Side-chain swaps in a minibinder against ribulose-phosphate 3-epimerase

A loop phenylalanine of ribulose-phosphate 3-epimerase lay at the heart of the site, surrounded by side chains from three helices of an 81-residue minibinder. All structures and binding effects described here were computed and would need confirming by experiment.

Target sequence: MPRSTWAPCADAVLLAPSMLAADFGNLASEARALEDSGAERLHVDVMDGVFVPNFTFGTDAVRCLRKATDLPLELHLMIVKPERHLETFAEAGADGITVHYEASPHLHRTLTRIRDLDCRAGAAINPSTPASCLDDVLEGCDLALVMTINPGFGGQRLIQRTLSKVARVRAEVERQGLSTEIEVDGGVDASNARSCVDAGANVLVAGTAVFGHADGPAAGGRQVLAAAAGSPAGE

Starting binder: GYDFPNLDLSKMSNQEAQEAFMEFLRRFAETGTFDREVLLRFYRRIFGDRKEFLFSFLDMLEGAIPGLDEEKVQALKRVVQ

Predicted starting complex, target first:
Amino acid sequence: MPRSTWAPCADAVLLAPSMLAADFGNLASEARALEDSGAERLHVDVMDGVFVPNFTFGTDAVRCLRKATDLPLELHLMIVKPERHLETFAEAGADGITVHYEASPHLHRTLTRIRDLDCRAGAAINPSTPASCLDDVLEGCDLALVMTINPGFGGQRLIQRTLSKVARVRAEVERQGLSTEIEVDGGVDASNARSCVDAGANVLVAGTAVFGHADGPAAGGRQVLAAAAGSPAGE
Amino acid sequence: GYDFPNLDLSKMSNQEAQEAFMEFLRRFAETGTFDREVLLRFYRRIFGDRKEFLFSFLDMLEGAIPGLDEEKVQALKRVVQ
């Protein structure tokens, strides 16, 4: 199955539910619970406990999810030396691989290698990293991820100042004439989804807002998307 | 520092147990020795007796933690099988 059949959608707002889970027995059931949520992809957080102070699991968790769903798997690698693991994650079933600027001293080369593996290439920046750090590699990115929290912990509130960085990345994508998707990850919910979109994001990563919804993850996903469109469902 | 032989993982949050496990790995990487029973307690508590998840995680950390080389990763894997 070709891992690169998913295409960027610059004109639509997309939902990428976060699979930030510590319970390995629930990954497949969590993926299945997203049926009818409006999700266009799954956001798979990979943390090594070295780049960030917490960890999730490696390639076997990706293989588990690949068996459980046909949705595109968008990996967010919060690991040191991510360039050493790209082939292994691609072979496990990744459709997209996002690496951090702060972990990637040869970011241009790393993004090129991700594309050479038939994966969509993404670059992420932490809240303290200026958006301009991505300017010279945006042409090699299918996705730019602006972290709206400090990575490593769930349940944080969105850092409002990071939305100005979203706007800065959007302006540069447009200045270069690119179709790069702009993603936000961290504290996204119905109360701020519209603000993220207004700032220039078109891919919304949401975890607790989706999986913690009283009427289940499908309703949670639809609520975030409705709020992003300006619909009163999240009022 | 952790007193690993006396650590009660059942009273820790998932995050606290994970932090303790990372310190366990750092100490092993530095000293070349580890307590097998402590490793097995972390394995059960964090990875739920699913050795494939532990193994793929350790493979990701090879060369990432200073001193945690291939030989040390294999030594941890041998305890779990």

That target residue, Phe55, met binder Gln18, Phe21 and Met22 from helix 1, Ile46 and Phe47 from helix 2, and Phe57 from helix 3. Helix 3 also lay against target Asp48 and Asp60. The starting binder served as the first lead.

The Q15W+F21N+R26Y+F53M mutant's predicted grip on the target was far looser than before. In the lead, Gln15 and Phe21 had rested on target Phe153 and Phe55, Arg26 had hydrogen-bonded to the target Gly49 backbone, and Phe53 had met target Phe24, Phe57, Asp60 and Ala61. No reliable pose emerged. Losing two aromatic rings was a plausible cause, though no swap was isolated.

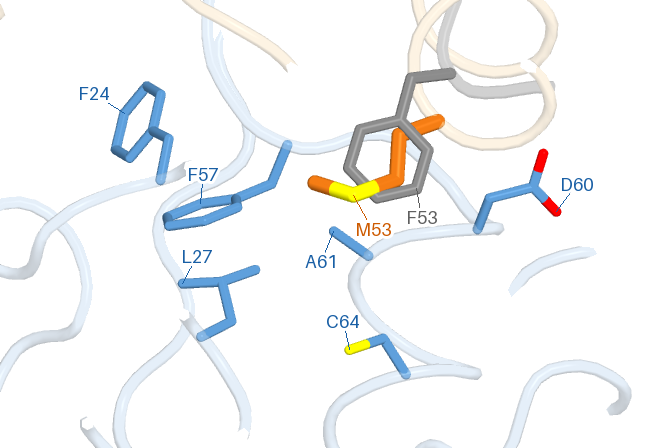
F53M near target Phe24, Phe57 and Asp60, with the old side chain gray, the new one orange and target residues blue. In every panel, a dashed line is a polar contact in that particular model; some don't hold up in repeat predictions, and the text doesn't count them.

For Q18M+G63A, modelled binding deteriorated sharply, leaving the binder's placement uncertain. Gln18 had hydrogen-bonded to the backbone of target Phe55, a role methionine is ill suited to fill. Alanine may also have constrained the binder loop at Gly63, which had grazed target Lys81.

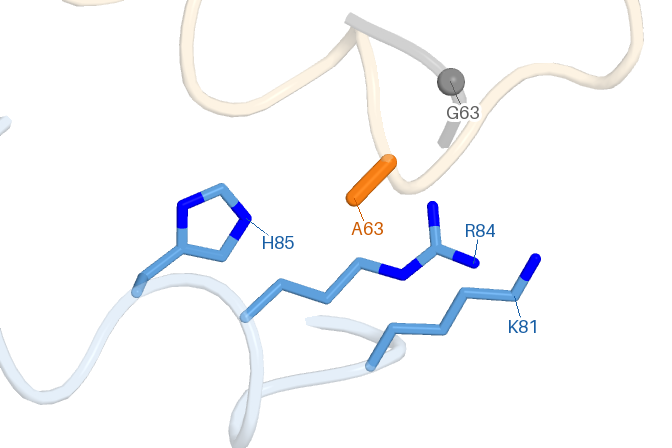
G63A beside target Lys81, Arg84 and His85.

The next change was M22N+R50L, and the computed hold was much looser. Met22 had covered target Gly49 and Phe55, while loop residue Arg50 had only brushed target Phe24 and Gly25. No dependable pose was obtained, but short, polar asparagine probably could not replace methionine against the ring.

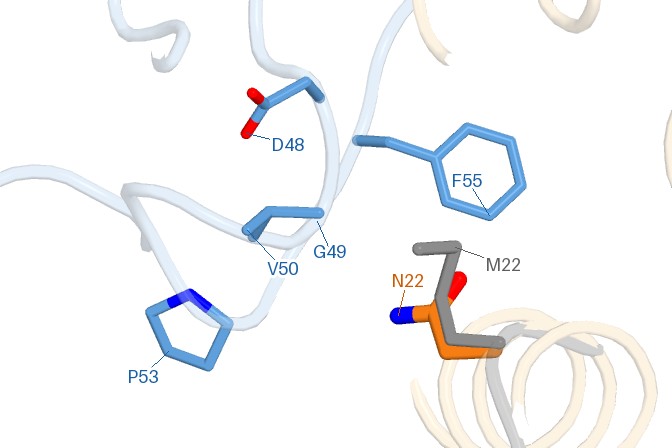
M22N, overlaid on the earlier pose, near target Gly49 and Phe55.

The F47A+R50E+S56D+L61I swaps severely compromised predicted affinity, and the complex could not be modelled reliably. Phe47 had contacted target Phe55 and Phe57, Ser56 had hydrogen-bonded to the target Asp60 backbone, and Leu61 had leaned on target Asp48. Removing a ring and placing a carboxylate beside an acidic target residue could both have contributed.

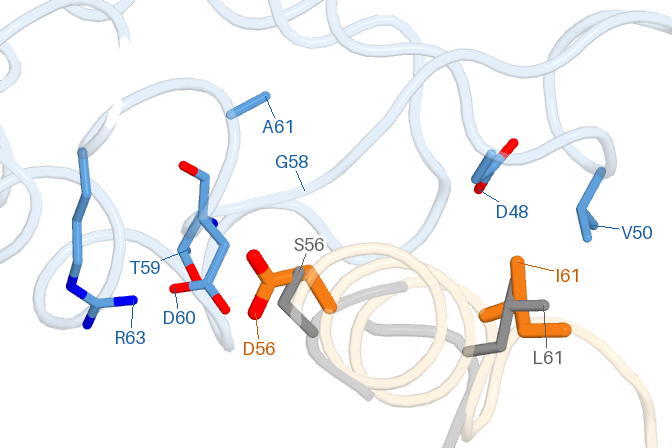
S56D+L61I, overlaid on the earlier pose, near target Asp48 and Asp60.

Carrying F47Y+R50M+M60Y+A64G, the binder was greatly impaired in predicted binding relative to the current lead, and it sat differently. Met60 had nestled among target Val46, Asp48 and Ile79, with a backbone hydrogen bond to target His85, whereas Tyr60 met only target Val50. Tyr47 kept target Phe55 but lost Phe57, Met50 reached target Gly58, Thr59 and Phe89, and Gly64 made no lasting contact. A rigid tyrosine perhaps did not fit where flexible methionine had.

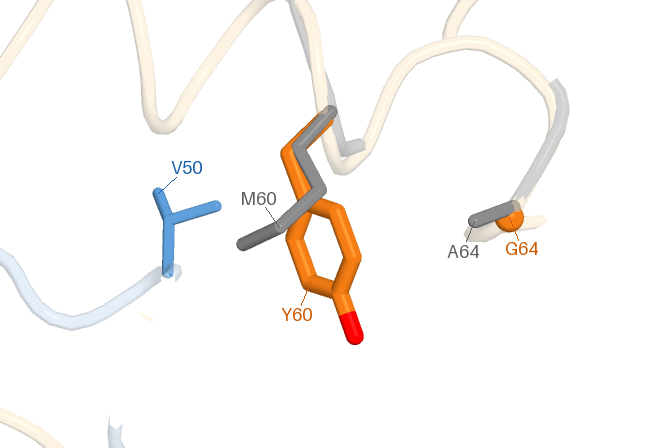
M60Y+A64G near target Val50, with the old binder overlaid on the new pose.

E19W+I46F+S56N+A64L seemed to diminish computed affinity drastically, and gave no trustworthy pose. Every swap added bulk: Ile46 had lain against target Phe55 and Ser56 against target Asp60, while Glu19 had skimmed target Pro53, and Ala64 target Val50 and Val80. Crowding was therefore a possible explanation.

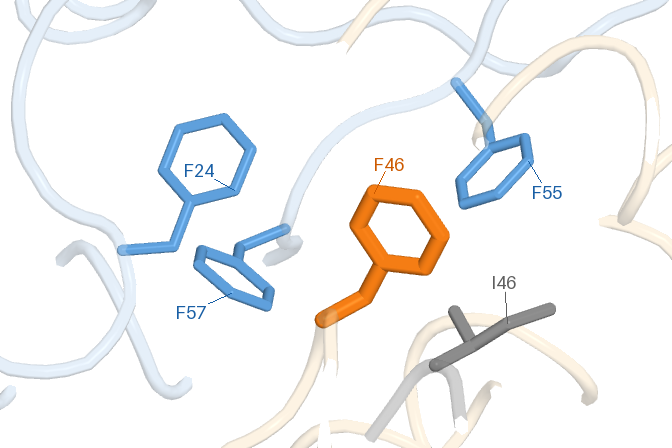
I46F beside target Phe24, Phe55 and Phe57.

The R50F+F53M mutant's modelled grip was looser than that of the starting binder, still the current lead. Phe50 found no stable partner. Met53 retained target Phe24, Phe57 and Asp60 but lost Ala61, and binder Met60 slipped from target Val46. Methionine apparently filled the ring's space incompletely, although the loss of Arg50 may also have mattered.

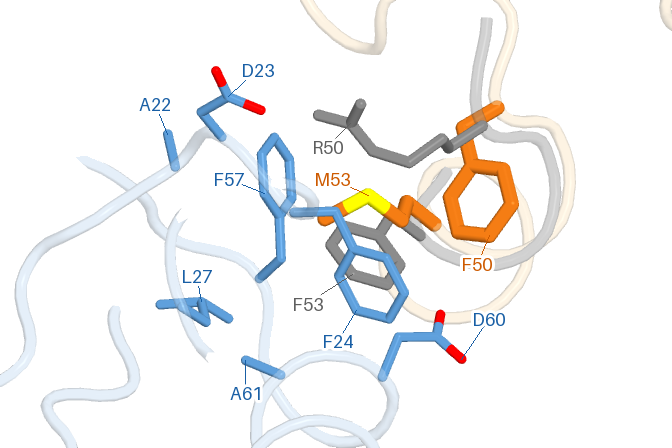
R50F+F53M near target Phe24, Phe57, Asp60 and Ala61.

For N6K+Q15H+E19A+L68F, binding was predicted to improve, and this mutant became the current lead. His15 in helix 1 lay against target Phe153 as glutamine had, possibly with better ring-to-ring packing. Ala19 gave up a glancing contact with target Pro53, and binder loop positions 6 and 68 had no steady target contact before or after. The contacts did not reveal which swap helped.

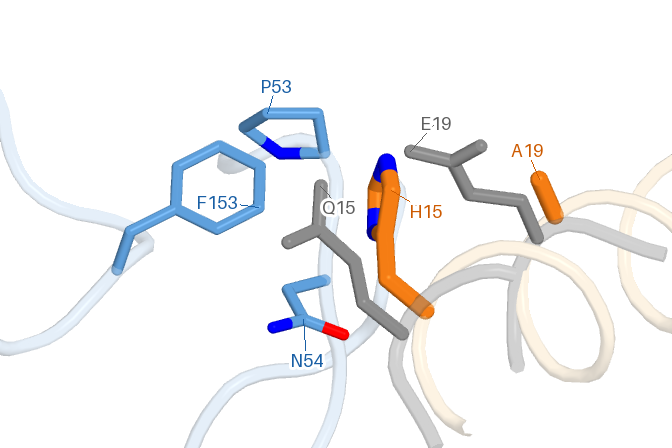
Q15H+E19A near target Pro53, Asn54 and Phe153.

With the change E52R+E62D, the expected hold was tighter, and both swaps joined the previous four in the current lead. Arg52 in helix 3 rested on target Asp60, as glutamate had. Replacing a negative charge with a positive one there plausibly relieved repulsion, although no salt bridge appeared and the swap was not tested alone. Loop residue Asp62 remained marginally in touch with target Arg84. Binder Ser56 recovered its hydrogen bond to the target Asp60 backbone, while Met60 lost packing against target His85.

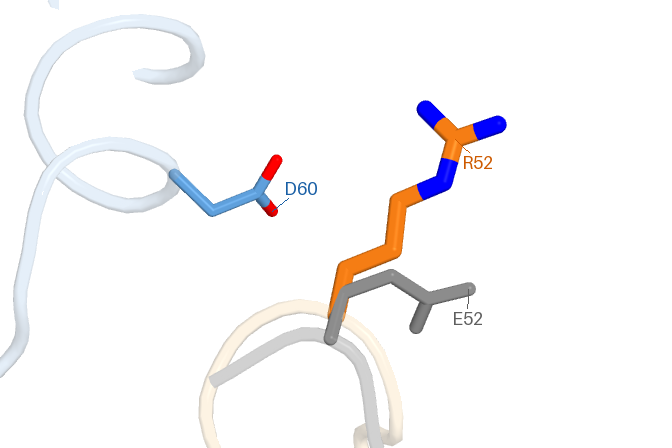
E52R beside target Asp60.

The H15A+S56H+M60V+G63L swaps badly compromised modelled affinity, and no convincing pose remained. They removed the ring facing target Phe153, replaced the small serine bonded to target Asp60, and shortened the side chain reaching target Val46 and Ile79. They also enlarged Gly63, which in the current lead made a backbone hydrogen bond with target Lys81. Any of these could have been costly.

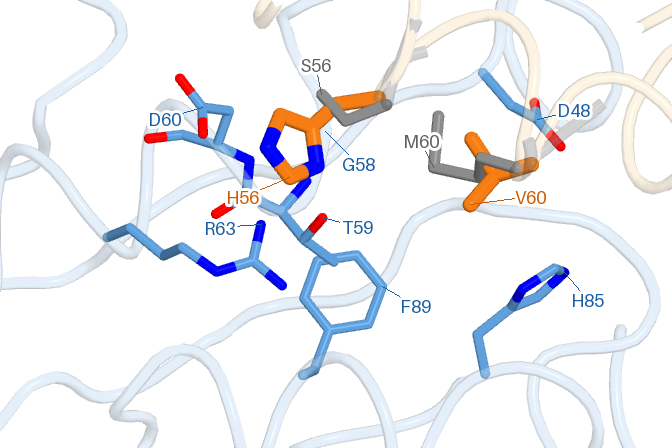
S56H+M60V, overlaid on the earlier pose, near target Asp48, Asp60 and His85.

Carrying R50N+G63D, the binder was predicted to bind less well than the current lead. Asp63 kept the backbone hydrogen bond and added salt bridges with target Lys81 and Arg84, and binder Ile65 gained contact with target Val50. Asn50 lost arginine's light contacts with target Phe24, Gly25 and Phe57. The added contacts did not explain the decline; exposed salt bridges may have been worth less than Arg50 or glycine's flexibility.

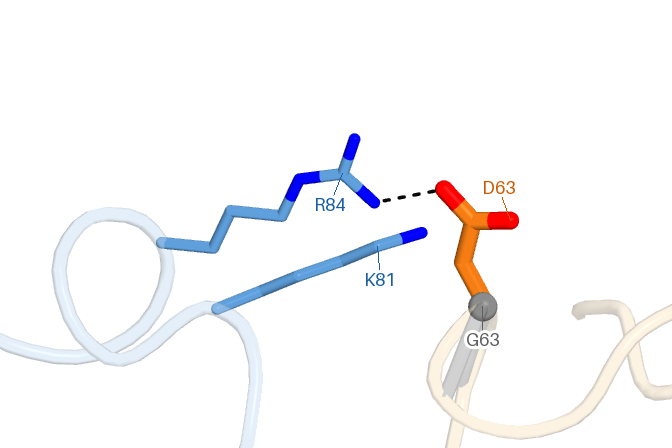
G63D beside target Lys81 and Arg84.

G63W+I65V appeared to diminish predicted affinity greatly. Trp63 preserved the backbone bond to target Lys81 and lay against target Arg84, while Val65, like isoleucine, scarcely reached target Val50. Binder Ser56 gained contact with target Gly58, but Leu61 left target Asp48, suggesting that the altered loop had disturbed helix 3.

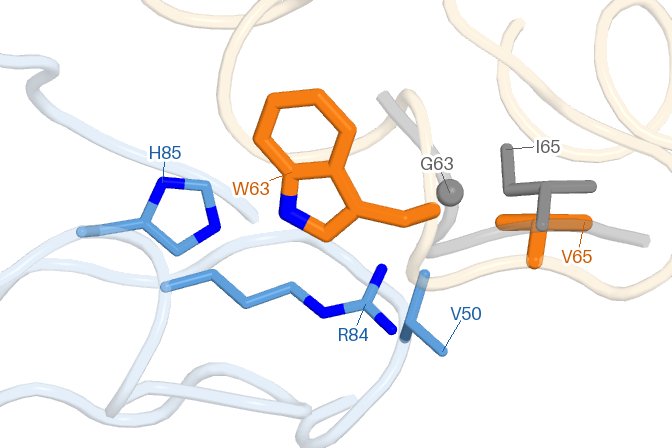
G63W+I65V near target Val50, Arg84 and His85.

The L39Q+I46L mutant's computed grip was about as tight as before, and the current lead was retained. Binder position 39 made no steady target contact in either form. Leu46 only grazed target Phe55, and binder Phe47 and Phe53 both lost target Phe57. New contacts from His15 to target Asn54 and from Ser56 to target Gly58 may have compensated.

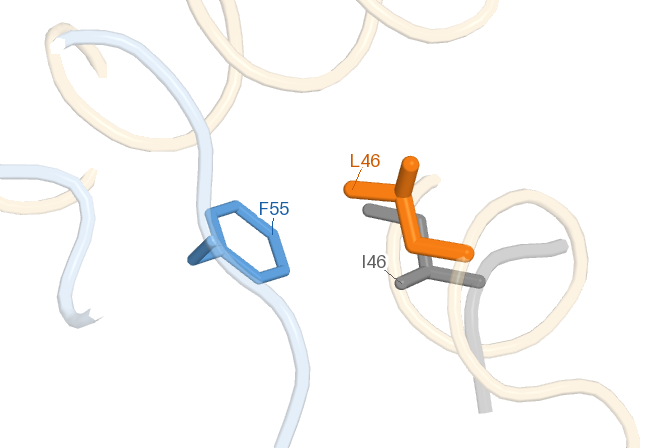
I46L beside target Phe55.

For F53S+G63L, predicted binding deteriorated steeply, and the binder could not be placed with confidence. Phe53 had spanned target Phe57, Asp60, Ala61 and Cys64, a largely nonpolar patch that serine probably could not cover. Leucine at binder position 63 may have added strain in the loop.

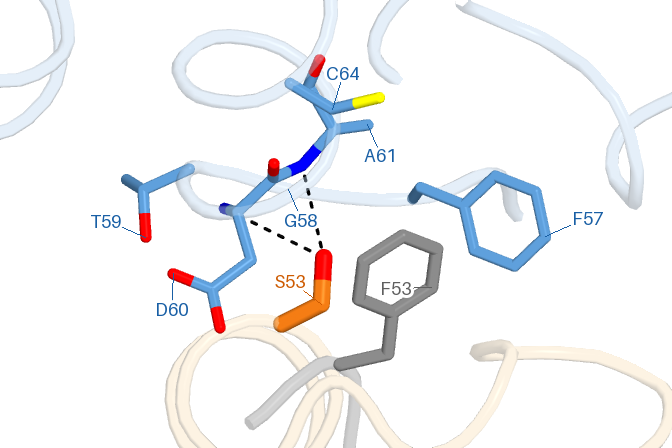
F53S near target Phe57, Asp60, Ala61 and Cys64.

The change R50A+F53A left the modelled hold looser. Ala50 had no lasting contact, Ala53 reached only target Phe57, and Ser56 lost its hydrogen bond to target Asp60. The decline was milder than with F53S+G63L, suggesting that serine's polarity or the leucine had cost that mutant something beyond the missing ring.

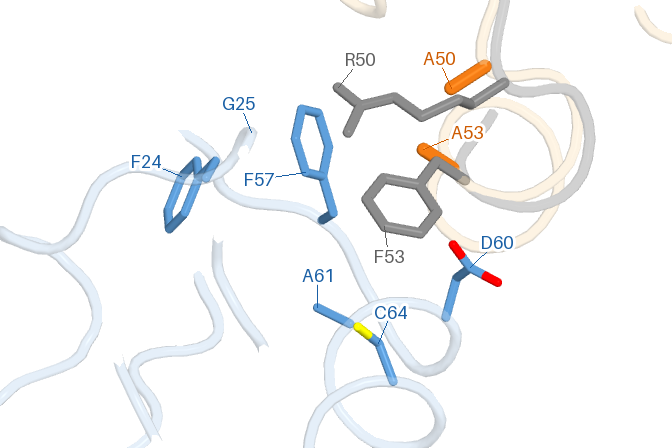
R50A+F53A near target Phe24, Phe57, Asp60 and Cys64.

The best design overall carried N6K+Q15H+E19A+E52R+E62D+L68F. It was predicted to bind better than the starting binder, and its interface was modelled with confidence.

Final binder: GYDFPKLDLSKMSNHEAQAAFMEFLRRFAETGTFDREVLLRFYRRIFGDRKRFLFSFLDMLDGAIPGFDEEKVQALKRVVQ

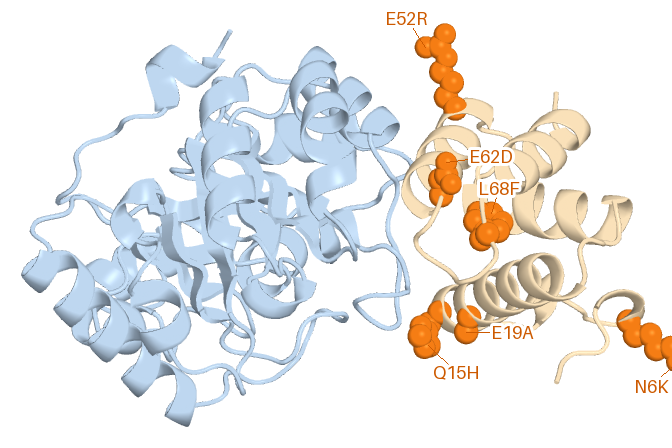
The final complex, with the target pale blue, the binder pale orange and side chains that differ from the start as orange spheres.

The predictions favored a mostly hydrophobic cradle for target Phe55, formed by binder Phe21, Met22, Ile46, Phe47 and Phe57, with the Gln18 amide bonding to the target backbone. Leucine appeared tolerable at position 46. Along helix 3, they favored an aromatic ring at 53, a small hydrogen-bonding serine at 56, and flexible Met60 with aliphatic Leu61 beside target Asp48. Binder His15 against target Phe153 and positively charged Arg52 beside target Asp60 accompanied the predicted gains.

The predictions disfavored mutants that put small or polar residues in place of the hydrophobic anchors, added bulk or negative charge at binder position 56, or replaced Arg50 or Gly63 in the binder's loops, even when new contacts formed. Because every mutant combined several swaps, these preferences for individual positions remained inferences.